Designing an antibody against phosphoribosyl-ATP pyrophosphatase

How does an antibody grip a surface crowded with charges that water already satisfies? This site on bacterial phosphoribosyl-ATP pyrophosphatase mixes acidic and basic side chains with a few hydrophobic ones, across helices and loops. Any polar group buried there needs a new partner.

Target sequence: MSEANLIVKPEIVIESPHPQVALVNVPAMELGISLQNLYDLIQERKELRPEGSYTTYLFDSGLDKILKKVGEESAETIIAAKNAANEETRKLLAGEISDLLYHLLVLMVERKVGLADIQAELHQRAGKPAKK

Starting antibody Fv: VH: EVQLQQSGPELVQPGASVKISCKTSGYSFTTYAMHWVKQSHGKSLEWIGGIGTRFDLTSYKQSFKDKATLTVDKSSSTAYMELNSLTSEDSAVYYCATTSKDYWGQGTLVTVSA VL: DILLTQSPAILSVSPGERVSFSCRASQSINDYLHWFQQRINGSPRLLIEYVTTSLSGIPSRFSGSGSGTDFTLTINSVESEDIADYYCQQSFSSPPTFGSGTKLEIK

Numbering runs sequentially along each chain, not by an antibody scheme. All structures and outcomes here are computed predictions, not laboratory measurements. Each candidate is made from, and compared with, the best design so far, called the reference.

1. Problem: Heavy-chain Arg54 hydrogen-bonds to target Asn37 and forms a salt bridge with Asp40, while heavy-chain Phe55 lies against target Asp40, Leu41 and Glu44. Which is predicted to bind more strongly, heavy-chain R54N/F55R or the reference? Solution: The reference is predicted to bind more strongly. The candidate has no reliable pose. Losing both the salt bridge and the aromatic packing is a plausible cause.

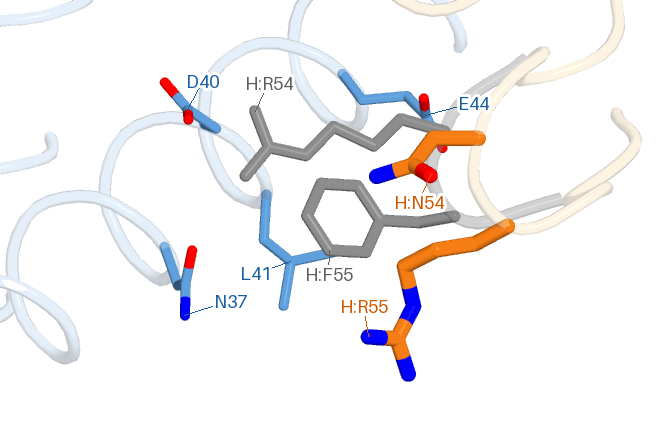
Heavy-chain R54N/F55R on the reference pose, with old side chains gray, new ones orange, and target Asn37, Asp40, Leu41 and Glu44 blue. Each close-up shows one of several predicted models, with close polar atoms joined by dashes; the description keeps to bonds found in a majority of the models.

2. Problem: Heavy-chain Gly50 grazes target Leu48, heavy-chain Leu57 rests on target Glu44 and Arg45, and light-chain Asn30 brushes target Gly62 and Leu63. How would you characterise heavy-chain G50T/L57F with light-chain N30R? Solution: Unfavourable: predicted binding suffers. No dependable placement emerges. All three residues grow, so crowding is possible, but none can be blamed alone.

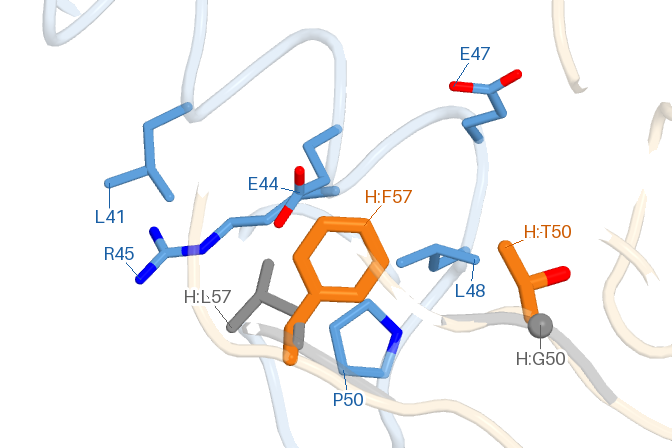
Heavy-chain G50T/L57F on the reference pose, near target Glu44, Arg45 and Leu48.

3. Problem: Heavy-chain Ala33 touches target Glu47 and Leu48, while heavy-chain Asp102 has no lasting target contact. Can you explain how heavy-chain A33I/D102L affects recognition? Solution: Predicted recognition improves, and this becomes the reference. Heavy-chain Ile33 also reaches target Glu44, and the heavy-chain Ser100 backbone gains a hydrogen bond to target Glu47. Isoleucine probably fills spare room, though heavy-chain Leu102, still without steady contact, could help indirectly.

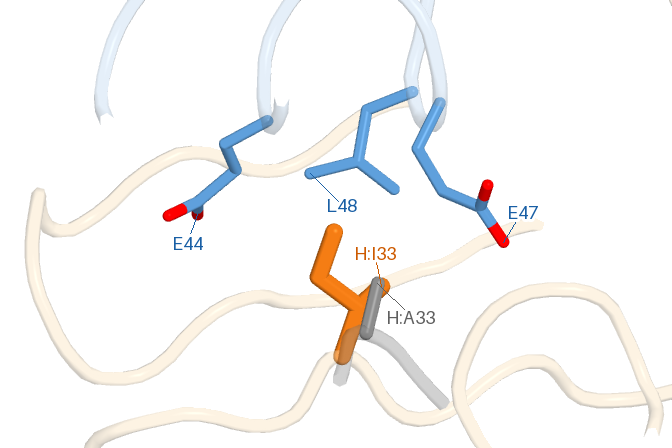
Heavy-chain A33I beside target Glu44, Glu47 and Leu48.

4. Problem: Heavy-chain Ile33 sits against target Glu44, Glu47 and Leu48, and heavy-chain Arg54 pairs with target Asp40. How does heavy-chain I33Y/R54H rank against the reference? Solution: The reference is expected to bind far more strongly. The candidate cannot be placed with confidence. Tyrosine may be too bulky, and histidine, shorter and mostly neutral, is a poor substitute in a salt bridge.

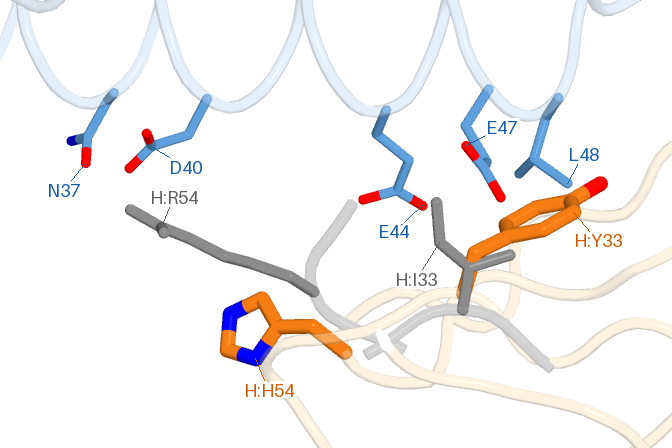
Heavy-chain I33Y/R54H on the reference pose, near target Asp40, Glu44, Glu47 and Leu48.

5. Problem: Light-chain Ser93 touches target Asp60, while light-chain Ser94 rests on target Arg49 and hydrogen-bonds through its backbone to Asp60. What is the effect of light-chain S93K/S94G? Solution: Favourable: modelled binding improves, and both mutations are kept. The target Asp60 contacts persist, and light-chain Tyr32 gains a hydrogen bond to the target Glu110 backbone. Lysine may complement the nearby acid, although no salt bridge appears, and glycine may let the loop settle.

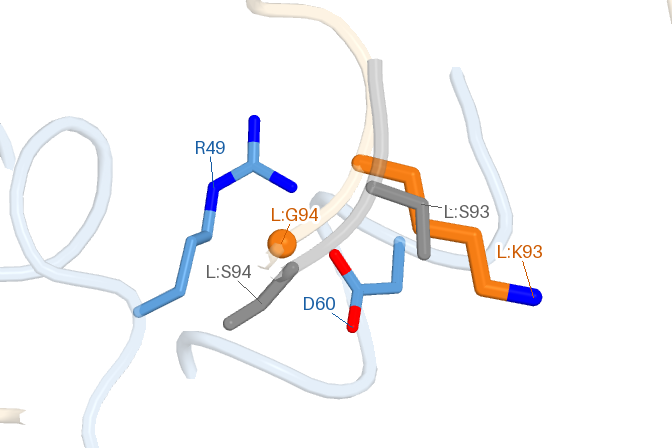
Light-chain S93K/S94G beside target Arg49 and Asp60.

6. Problem: Light-chain Tyr32 hydrogen-bonds to target Lys46 and Glu110, and light-chain Lys93 leans on target Asp60. What happens to recognition with light-chain Y32N/K93Y? Solution: Predicted recognition suffers. Light-chain Tyr93 still meets target Asp60, but light-chain Asn32 only skims target Lys46. Asparagine seems too short to reach tyrosine's partners.

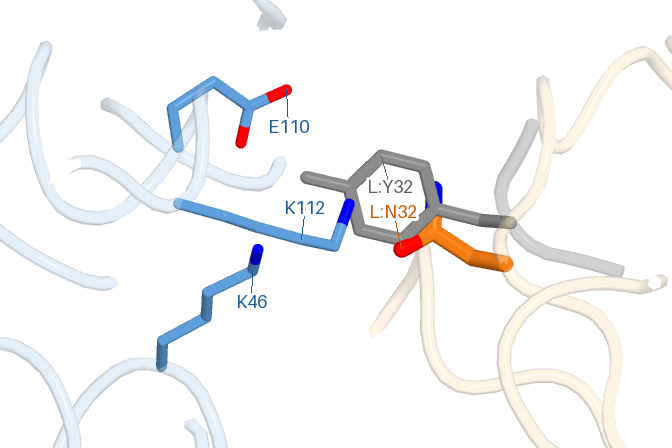
Light-chain Y32N with target Lys46, Glu110 and Lys112.

7. Problem: Light-chain Tyr32 bonds to target Lys46 and Glu110, and the light-chain Gly94 backbone to target Asp60. Which ranks higher, light-chain Y32S/G94P or the reference? Solution: The reference has far stronger predicted binding. The candidate's pose is uncertain. Serine probably lacks reach, while proline restricts the backbone and has no amide hydrogen to donate.

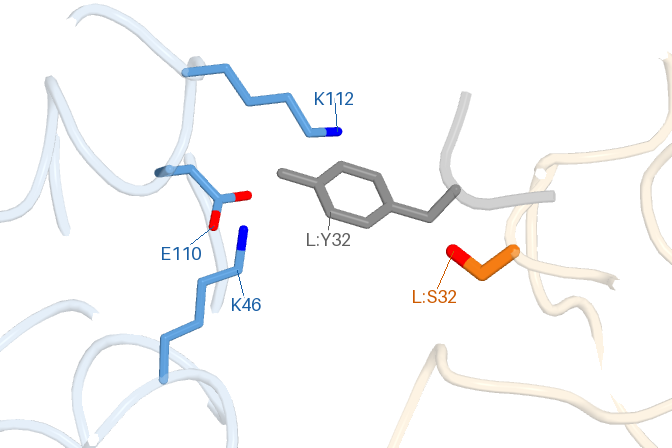
Light-chain Y32S with target Lys46, Glu110 and Lys112.

8. Problem: Heavy-chain Gly50 lightly touches target Leu48, and heavy-chain Ser59 hydrogen-bonds to the backbone of target Leu48 and Arg49. How would you characterise heavy-chain G50N/S59Q? Solution: Very unfavourable: predicted binding suffers greatly. No trustworthy arrangement is found. Longer side chains may push this closely held stretch of the target away.

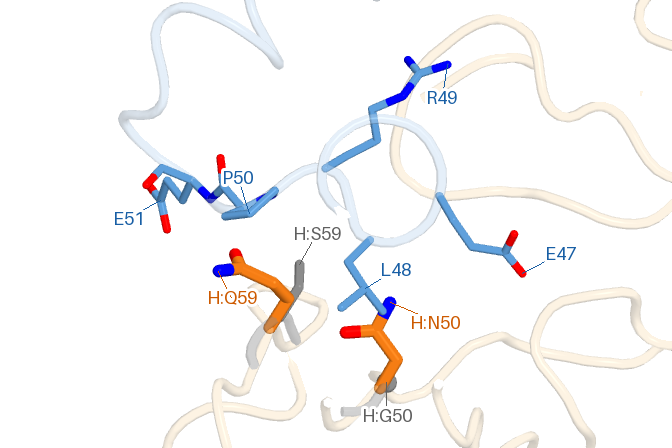
Heavy-chain G50N/S59Q on the reference pose, along target Glu47 to Glu51.

9. Problem: Heavy-chain Gly50 borders target Leu48, and light-chain Lys93 contacts target Asp60. How does recognition respond to heavy-chain G50L with light-chain K93N? Solution: Modelled recognition suffers severely. Without a reliable pose the cause is uncertain, but leucine may not fit where glycine does, and a positive charge near target Asp60 is also lost.

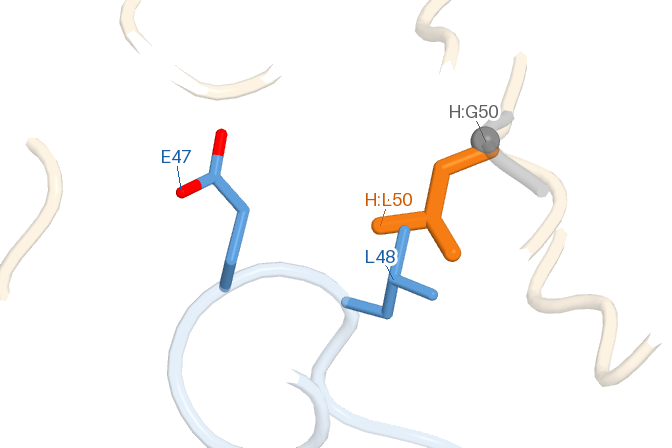
Heavy-chain G50L on the reference pose, beside target Glu47 and Leu48.

10. Problem: Heavy-chain Gly52 grazes target Glu44 and Leu48, light-chain Tyr32 bonds to target Lys46 and Glu110, and the light-chain Phe92 backbone bonds to target Arg49. How does heavy-chain G52S with light-chain Y32K/F92N rank against the reference? Solution: The candidate is predicted to be stronger and becomes the reference. Heavy-chain Ser52 hydrogen-bonds to target Glu44, and heavy-chain Leu57 now meets target Leu48. Light-chain Lys32 forms a salt bridge with target Glu110 despite the like charge of nearby Lys46, while light-chain Asn92 keeps the backbone bond. The new polar pairings probably help, though their shares cannot be separated.

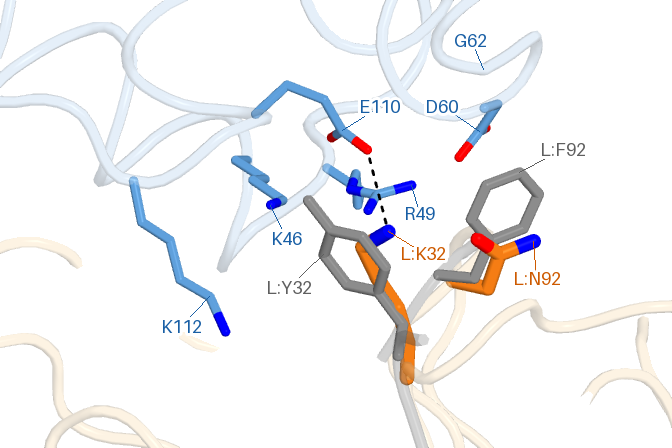
Light-chain Y32K/F92N near target Lys46, Arg49, Asp60 and Glu110.

11. Problem: Heavy-chain Gly50 brushes target Leu48, while the backbones of light-chain Ser91 and Gly94 bond to target Arg49 and Asp60 respectively. What is the effect of heavy-chain G50Q with light-chain S91T/G94T? Solution: Strongly unfavourable: computed binding falls sharply. The complex has no convincing pose. Glutamine may crowd the target, and branched threonines may distort the light-chain loop.

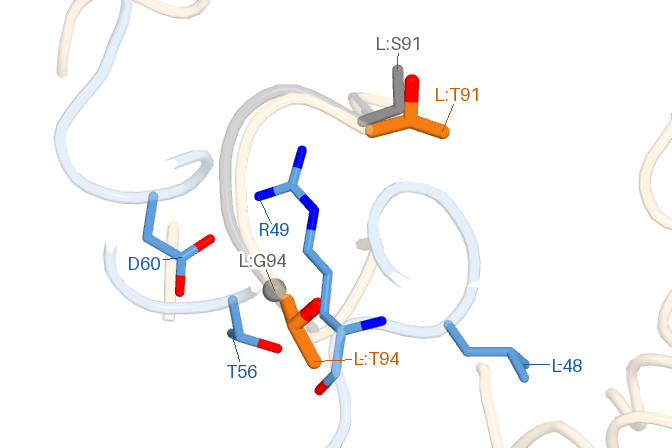
Light-chain S91T/G94T on the reference pose, near target Leu48, Arg49, Thr56 and Asp60.

12. Problem: Heavy-chain Thr31 and Tyr32 make no persistent contact with the target. Can you work out how heavy-chain T31K/Y32L affects recognition? Solution: Predicted recognition improves, and both mutations carry forward. Heavy-chain Leu32 just skims target Glu44, and heavy-chain Lys31 has no steady target partner. The contacts do not explain this gain.

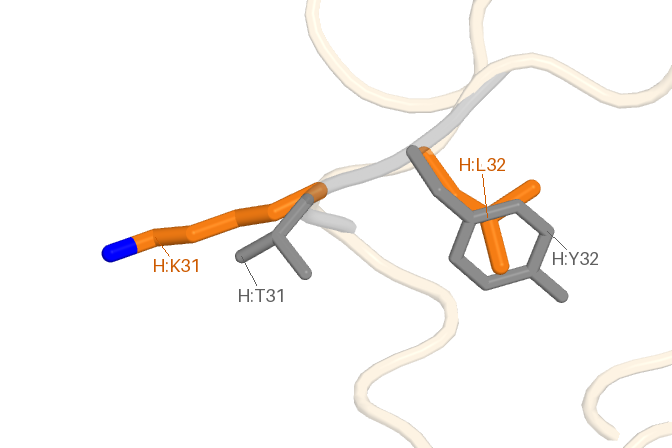
Heavy-chain T31K/Y32L, with no target residue close enough to draw.

13. Problem: Heavy-chain Ser59 holds the backbone of target Leu48 and Arg49, and the light-chain Ser91 backbone bonds to target Arg49. Which ranks higher, heavy-chain S59D with light-chain S91Q, or the reference? Solution: The reference is predicted to bind far more strongly. Heavy-chain Asp59 contacts target Pro50 and the Glu51 backbone instead, and heavy-chain Leu57 loses target Leu48. Light-chain Gln91 keeps its bond and adds another to the target Glu47 backbone. These additions apparently cannot replace the hold around target Leu48.

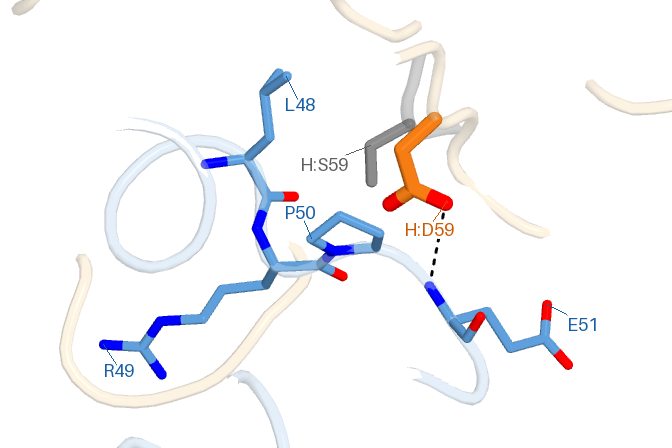
Heavy-chain S59D beside target Leu48, Arg49, Pro50 and Glu51.

14. Problem: Heavy-chain Gly50 and Lys101 make glancing contact with target Leu48 and Glu47 respectively. How would you characterise heavy-chain G50A/K101R? Solution: Very unfavourable: predicted binding drops steeply. The contacts look unchanged and offer no explanation. Every candidate replacing this glycine fares worse, suggesting that its size or backbone freedom matters, although it is never mutated alone.

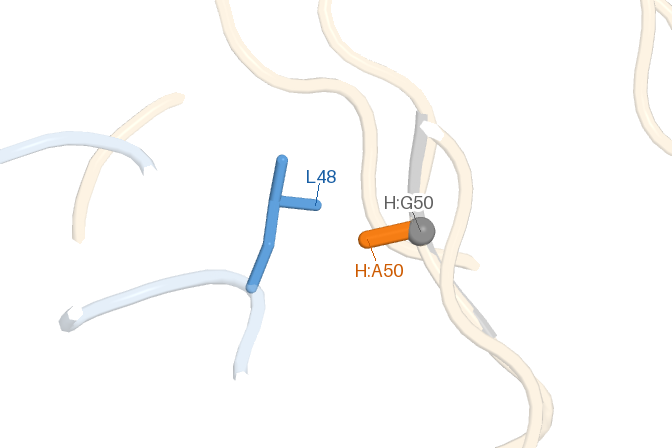
Heavy-chain G50A beside target Leu48, with the reference laid onto the candidate's pose.

The best design is candidate 12, predicted to bind far better than the start, with a confidently modelled interface. It carries heavy-chain T31K/Y32L/A33I/G52S/D102L and light-chain Y32K/F92N/S93K/S94G.

Final sequence: VH: EVQLQQSGPELVQPGASVKISCKTSGYSFTKLIMHWVKQSHGKSLEWIGGISTRFDLTSYKQSFKDKATLTVDKSSSTAYMELNSLTSEDSAVYYCATTSKLYWGQGTLVTVSA VL: DILLTQSPAILSVSPGERVSFSCRASQSINDKLHWFQQRINGSPRLLIEYVTTSLSGIPSRFSGSGSGTDFTLTINSVESEDIADYYCQQSNKGPPTFGSGTKLEIK

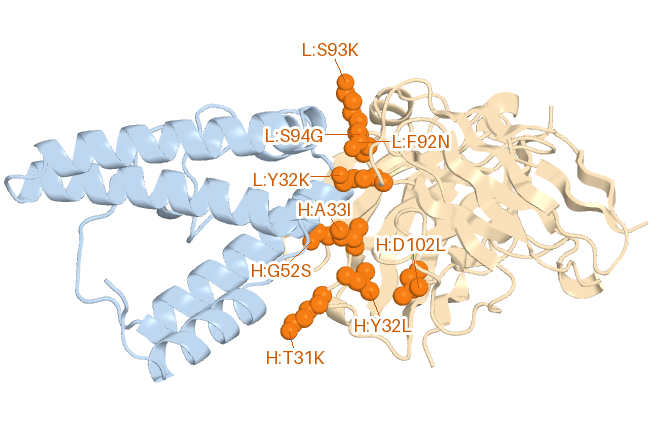
The final complex, with the target pale blue, the binder pale orange and side chains that differ from the start as orange spheres.

What does this target want? Because mutations always come in groups here, preferences at single positions are inferences. The predictions favour moderate hydrophobic bulk from heavy-chain Ile33, Phe55 and Leu57 along the target helix bearing Leu41 and Leu48. Small polar side chains suit the neighbouring positions: heavy-chain Ser52 for target Glu44, and heavy-chain Ser59 for the target backbone. Heavy-chain His35 and the Ser100 backbone supply hydrogen bonds to target Glu47.

Around this core, the predictions favour long positive side chains facing acids: heavy-chain Arg54 and Lys65 at target Asp40 and Glu51, and light-chain Lys32 and Lys93 at target Glu110 and Asp60. Light-chain positions 91, 92 and 94 hold target Arg49 and Asp60 through backbone bonds. The predictions discourage replacing heavy-chain Gly50, Arg54 or Ser59, and placing tyrosine at heavy-chain 33, short side chains at light-chain 32, or proline or threonine at light-chain 94.